# Reshaping a minibinder for a bacterial nuclear transport factor 2 family protein

Target sequence: MTVLFDDRSDDELLLIFEPMMENCLAGSNEIDHARHVRDFTDRLRNIVTRENLESQCADYQPRLGRFGKREFVCLFRRESSVAVVWRQFFTNSEDEFVNQANFVLVDGRVLIDHCLVC

Starting binder, 76 residues: QNENYIDYKNPEKAEKQKKKLIRLLIRYFRKILREEPLSKKERKRLKLAIKILKKNLKPSRLIRGDAEVRLELIER

This is the structural model for those sequences.
Amino acid sequence: MTVLFDDRSDDELLLIFEPMMENCLAGSNEIDHARHVRDFTDRLRNIVTRENLESQCADYQPRLGRFGKREFVCLFRRESSVAVVWRQFFTNSEDEFVNQANFVLVDGRVLIDHCLVC
Amino acid sequence: QNENYIDYKNPEKAEKQKKKLIRLLIRYFRKILREEPLSKKERKRLKLAIKILKKNLKPSRLIRGDAEVRLELIER
């Protein structure tokens, strides 16, 4: 049975998305590629290779530390996806960042097709 | 390589790519503010996100996963 985004409230969708994003960021914190890309579409996995992840981590971790708390901002329903925006913090910075991700349905599974923290 | 992909092995190129992606995301959020039926709370939060992005557009280094922004996927 396919999980349809239109059949669920924003809060129900967030119950699905929040643990996925938590796992994704924990994978990055640990530089654990398998964990990081666990819920990615094949398209995104082809972009975020082990080498890509290692390079990202080598760039941000010395400057910012680890991904910390997220505060929900907004959820937008698109024709074939759901976009979510969080306010994102890191352990070693006072600066605020925006975490934006797109969630899609592929063969009845909820997957991440895009993510960006900036 | 994809123009919207950050090449972390080239710091100068990576910084330009990060700025480009921030500008695209600001444009995307502004489009949502114009065209989407958002609540007052949602509008306020999204305006805050834009403010954060603008602040980070100045001399900042960014954390990046996949940087591909698809304007065509943002209908309306």

The site on this nuclear transport factor 2 family protein spans strands bearing hydrophobic side chains, including Phe76, Val85 and Val98, and more polar helices carrying Arg43, Gln56 and Asp59. All structures and binding effects described here are computed, not measured.

Each round alters the reference, meaning the best design so far. Substituted residues always belong to the binder, and the partners they touch to the target.

## Round 1: Leu48→His and Leu62→Ala

Leu48, in helix 2, has no steady partner, and loop residue Leu62 grazes target Arg63. What happens with histidine and alanine?

Prediction: The pair ranks higher and becomes the reference. His48 rests against Arg87 and hydrogen-bonds to Glu96, while Ala62 makes a backbone hydrogen bond to Arg63. Either new polar link could explain the gain.

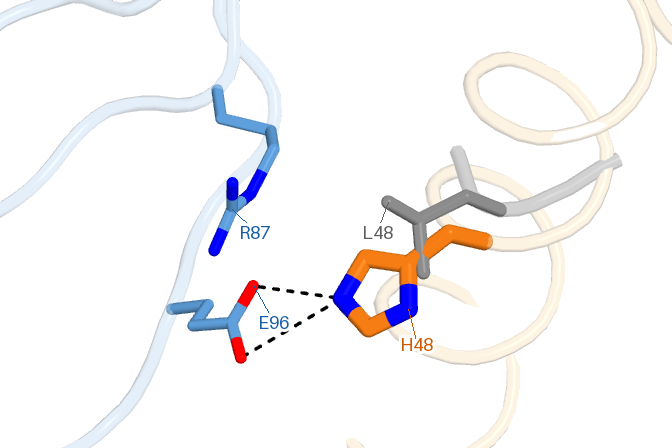
Leu48→His, with the old side chain gray, the new one orange, and target Arg87 and Glu96 blue. These views use one predicted model apiece and draw its polar contacts as dashes; the text follows the consensus of the predictions, so the two can differ.

## Round 2: Ile52→Glu and Gly65→Ser

Ile52, in helix 2, lies against target Glu96, Phe97 and Val98, while loop residue Gly65 brushes Gln56 and Leu64. How do glutamate and serine compare?

Prediction: They rank far lower, with no reliable binding pose. A negative charge beside Glu96 may be responsible, though serine could contribute.

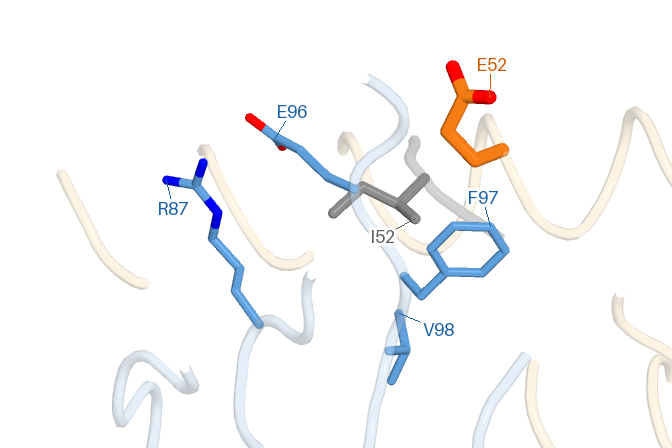
Ile52→Glu with target Arg87, Glu96, Phe97 and Val98.

## Round 3: Tyr8→Arg and Ile32→Val

Loop residue Tyr8 covers target Ser55, Gln56 and Asp59, and Ile32 in helix 1 meets Phe76. What do arginine and valine do?

Prediction: They are expected to reduce affinity greatly, and the binder's placement becomes uncertain. Losing the ring or shortening the isoleucine may remove useful packing.

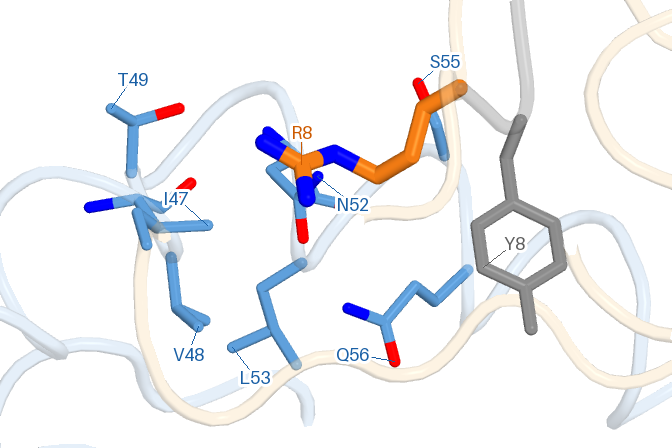
Tyr8→Arg, overlaid on the reference pose, with target Asn52, Ser55 and Gln56.

## Round 4: Phe29→Ile

Phe29, in helix 1, contacts target Val85, Val98 and Gln100. What if it becomes isoleucine?

Prediction: The variant is a far poorer predicted binder, lacking a dependable pose. Although hydrophobic, isoleucine probably cannot match the ring's reach across the strands.

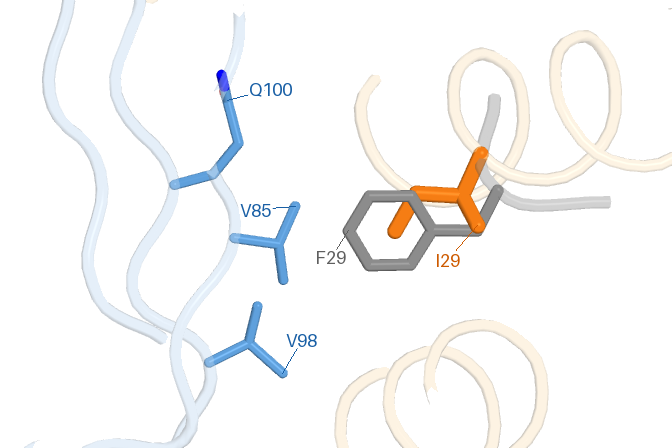
Phe29→Ile with target Val85, Val98 and Gln100.

## Round 5: Arg45→Val

Arg45, in helix 2, leans on target Val73. How does valine fare?

Prediction: It underperforms severely in silico, and no trustworthy pose emerges. Valine may be too short to reach Val73, and its branching suits helices poorly.

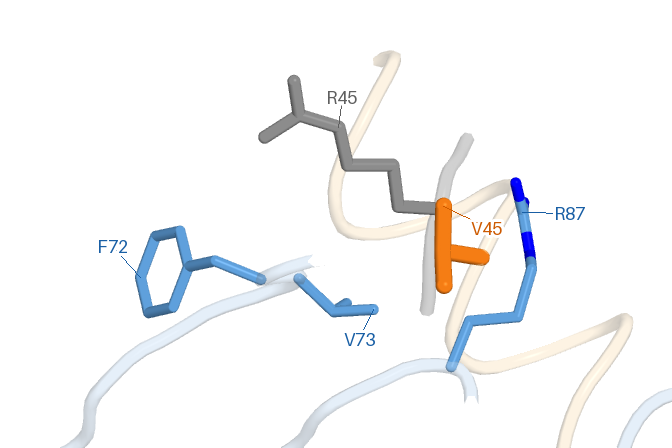
Arg45→Val with target Phe72, Val73 and Arg87.

## Round 6: Arg64→Gly

Loop residue Arg64 only skims target Tyr60 and Arg63. What follows from removing its side chain?

Prediction: Glycine is expected to enhance affinity and is carried forward. It hardly touches Gln56 and Cys115, but the pose shifts, and binder Ile63 gains packing against Tyr60 and Phe90 and a backbone hydrogen bond with Val117. Added flexibility plausibly lets this neighbor settle in.

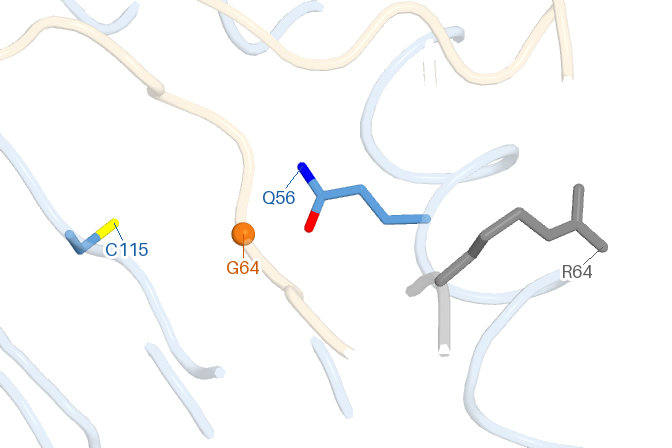
Arg64→Gly, with the old binder overlaid on the new pose, beside target Gln56 and Cys115.

## Round 7: Asn56→Val

Asn56, in helix 2, hydrogen-bonds to the backbone of target Glu96 and touches Phe97. What does valine bring?

Prediction: It brings a large predicted loss and an unresolved pose. Valine's side chain cannot form that hydrogen bond, which is a likely cause.

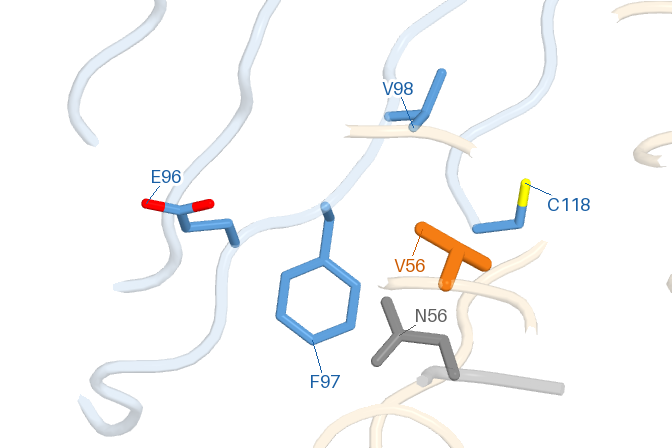
Asn56→Val with target Glu96, Phe97, Val98 and Cys118.

## Round 8: Ile52→Lys and Arg70→Tyr

Ile52 sits on target residues Glu96 through Val98. Arg70, in helix 3, forms a salt bridge with Asp113 but lies near the similarly charged Arg43. How do lysine and tyrosine perform?

Prediction: The variant ranks far lower and cannot be placed reliably. Charge on a largely hydrophobic contact is again a suspect at position 52, but tyrosine's share is unknown.

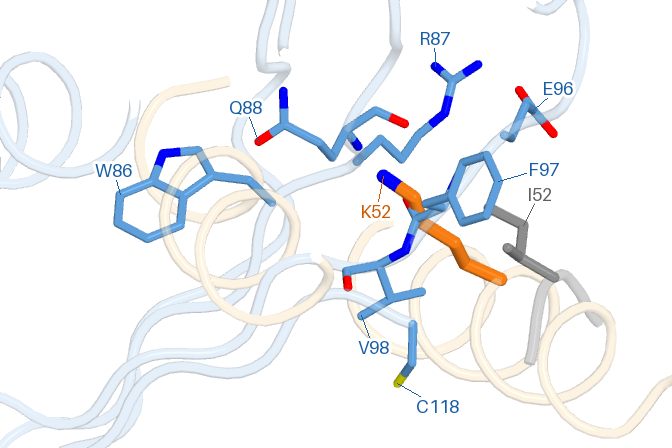
Ile52→Lys, overlaid on the reference pose, with target Arg87, Glu96, Phe97 and Val98.

## Round 9: Glu42→Arg and Leu53→Tyr

In helix 2, Glu42 has no lasting contact, while Leu53 nestles against target Val98 and Cys118. What comes of arginine and tyrosine?

Prediction: Expected affinity falls steeply, leaving no clear pose. Tyrosine may be too bulky for leucine's space, although the charge reversal could also matter.

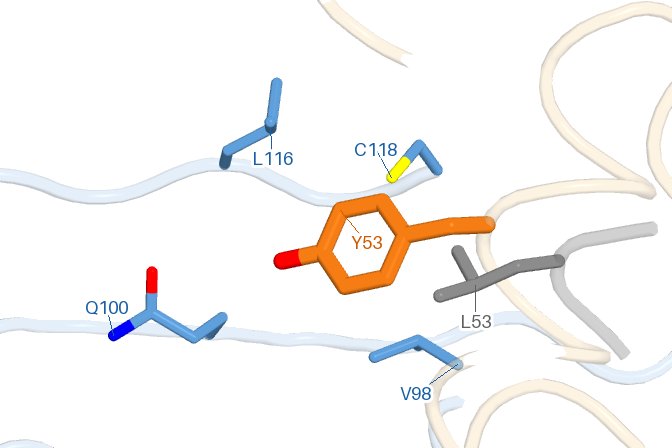
Leu53→Tyr, overlaid on the reference pose, with target Val98 and Cys118.

## Round 10: His48→Asp and Asn56→Met

His48 and Asn56 both hydrogen-bond to target Glu96, and Asn56 also meets Phe97. What if they become aspartate and methionine?

Prediction: The pair underperforms heavily in silico, without a credible pose. Aspartate may repel Glu96, and methionine cannot donate asparagine's hydrogen bond.

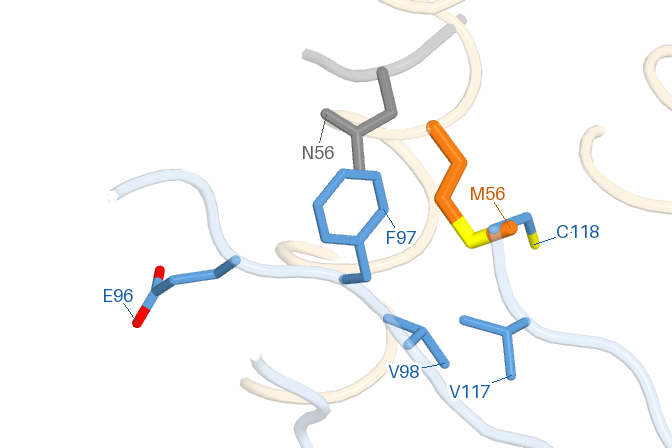
Asn56→Met, overlaid on the reference pose, with target Glu96 and Phe97.

## Round 11: Ile52→His

What happens when histidine alone replaces Ile52 against target Glu96, Phe97 and Val98?

Prediction: The predicted loss is large, and the pose is uncertain. A flat, polar ring probably fits this patch worse than a compact hydrocarbon.

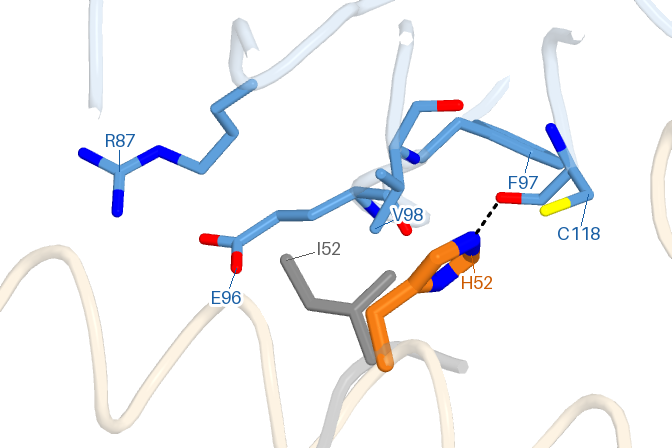
Ile52→His with target Arg87, Glu96, Phe97 and Val98.

## Round 12: Ile52→Trp

How does tryptophan, larger and mostly hydrophobic, compare with Ile52 on that same patch?

Prediction: It ranks far lower, again with no convincing placement. Together with histidine, this suggests that shape matters here as well as hydrophobicity.

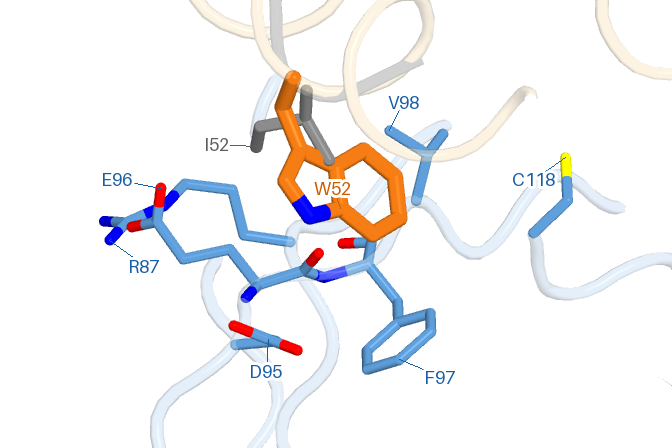
Ile52→Trp, overlaid on the reference pose, with target Arg87, Glu96, Phe97 and Val98.

## Round 13: Ile6→Ser and Leu73→Phe

Loop residue Ile6 lightly touches target Asn52, and Leu73 in helix 3 just reaches Arg78. What effect do serine and phenylalanine have?

Prediction: They make a much poorer predicted binder with no reliable pose. Such marginal contacts do not explain the result.

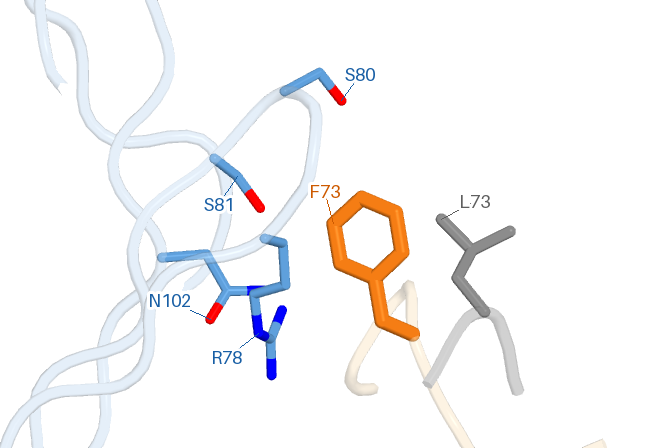
Leu73→Phe with target Arg78, Ser80, Ser81 and Asn102.

## Round 14: His48→Asp and Ala62→Asp

His48 hydrogen-bonds to target Glu96, while Ala62 brushes Leu116, Val117 and Cys118. What does aspartate do at both positions?

Prediction: The pair is expected to reduce affinity sharply. In a shifted pose, Asp48 merely grazes Arg87, and Asp62 sits near the negative Asp95. Despite some new contacts elsewhere, binder Arg61 loses its salt bridge to Asp95, and binder Ile63 leaves Tyr60 and Phe90. The target's acidic loop probably disfavors added negative charge.

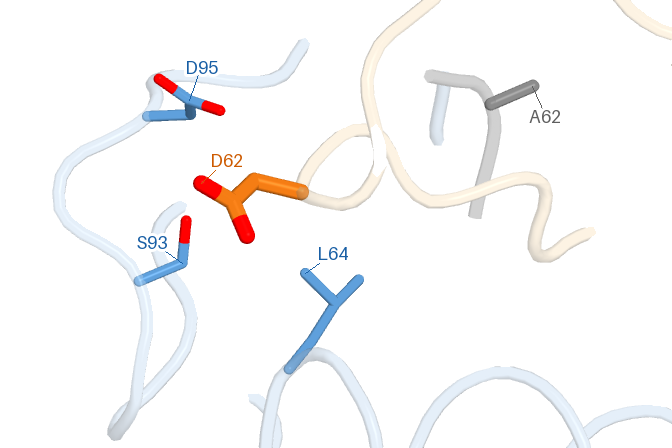
Ala62→Asp, with the old binder overlaid on the new pose, beside target Leu64, Ser93 and Asp95.

## Round 15: Tyr28→Trp and Arg70→Leu

Tyr28, in helix 1, skims target Phe76, Arg78 and Ala83, while Arg70 pairs with Asp113 close to Arg43. How do tryptophan and leucine fare?

Prediction: The variant far outperforms the reference in silico and replaces it. Trp28 presses against Phe76, Ala83 and Gln100, and Leu70 against His114. Binder Arg45 gains a hydrogen bond to the Val73 backbone, and binder His48 and Ile52 add packing, though binder Glu68 loses its links to Arg43 and His114. Fuller hydrophobic coverage and less repulsion from Arg43 may both help, but neither substitution is tested alone.

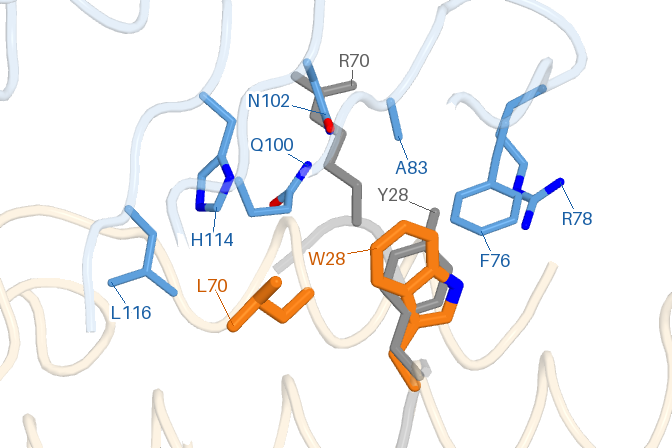
Tyr28→Trp and Arg70→Leu with target Phe76, Ala83, Gln100 and His114.

## Round 16: Arg61→Met and Gly64→Pro

Loop residue Arg61 forms a salt bridge with target Asp95 and lies on Phe97, near the positive Arg63. Gly64 brushes Gln56, Cys115 and Leu116. What changes with methionine and proline?

Prediction: The design ranks far lower. Met61 makes only glancing contacts, and Pro64 meets Gln56, which binder Ile63 no longer covers. Losing arginine's salt bridge or stiffening the loop may outweigh new polar links elsewhere.

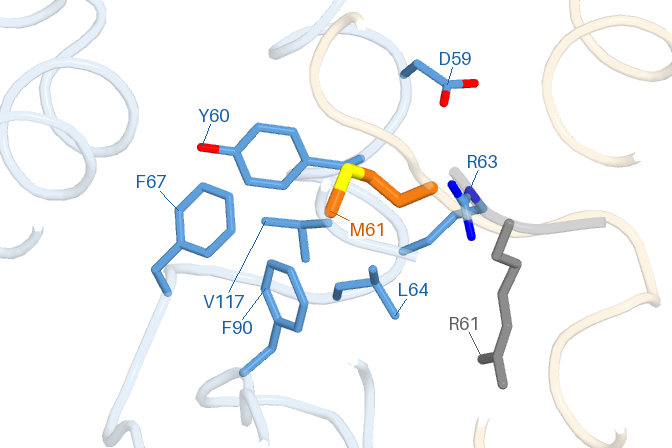
Arg61→Met with target Asp59, Arg63 and Val117.

## Round 17: Gly65→Arg

Loop residue Gly65 shares a backbone hydrogen bond with target Cys115. What happens with arginine?

Prediction: A large predicted loss follows. That bond disappears, and Arg65 scarcely reaches Gln56. Other losses include binder Asp66's backbone hydrogen bond to His114. The loop probably needs glycine's small size or flexibility to lie along the strand.

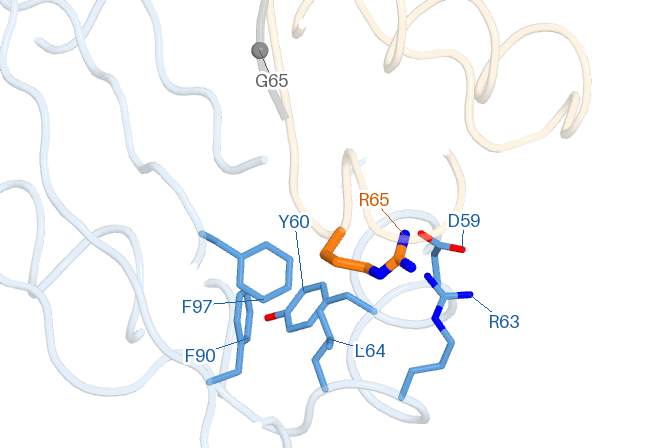
Gly65→Arg, with the old binder overlaid on the new pose, beside target Asp59, Tyr60 and Arg63.

## The resulting design

The best design comes from round 15 and ranks far higher than the start. It carries Tyr28→Trp, Leu48→His, Leu62→Ala, Arg64→Gly and Arg70→Leu, and its interface is predicted with confidence.

Final sequence: QNENYIDYKNPEKAEKQKKKLIRLLIRWFRKILREEPLSKKERKRLKHAIKILKKNLKPSRAIGGDAEVLLELIER

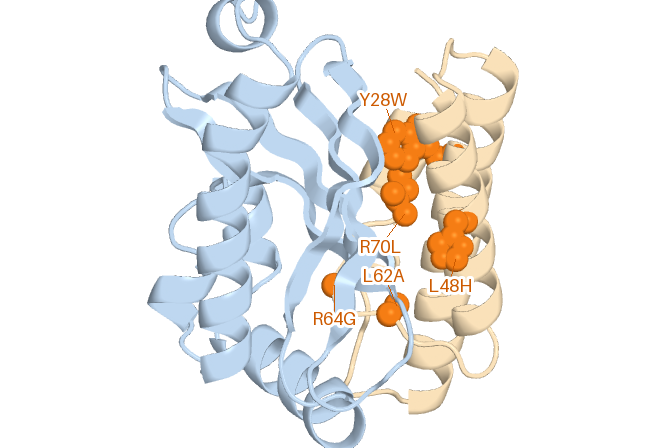
The final complex, with the target pale blue, the binder pale orange, and side chains that differ from the start as orange spheres.

## What does this target want from a binder?

The predictions favor well-fitted hydrophobic side chains across the target's strands. On the binder, single substitutions support an aromatic ring at position 29 and compact isoleucine at 52. Paired substitutions suggest, less firmly, Trp28, Ile32, Leu53 and Leu70, with Tyr8 against the target's helical surface.

Around this core, they favor the long Arg45 and hydrogen-bonding side chains at binder positions 48 and 56, facing target Glu96. Glycines at 64 and 65 appear to let the binder's loop follow the target's last strand and seat binder Ile63.

The predictions argue against polar or oversized residues at binder position 52, valine at 45 or 56, and bulk at 65. More tentatively, they disfavor stiffening that loop or placing acidic side chains near target Asp95 and Glu96.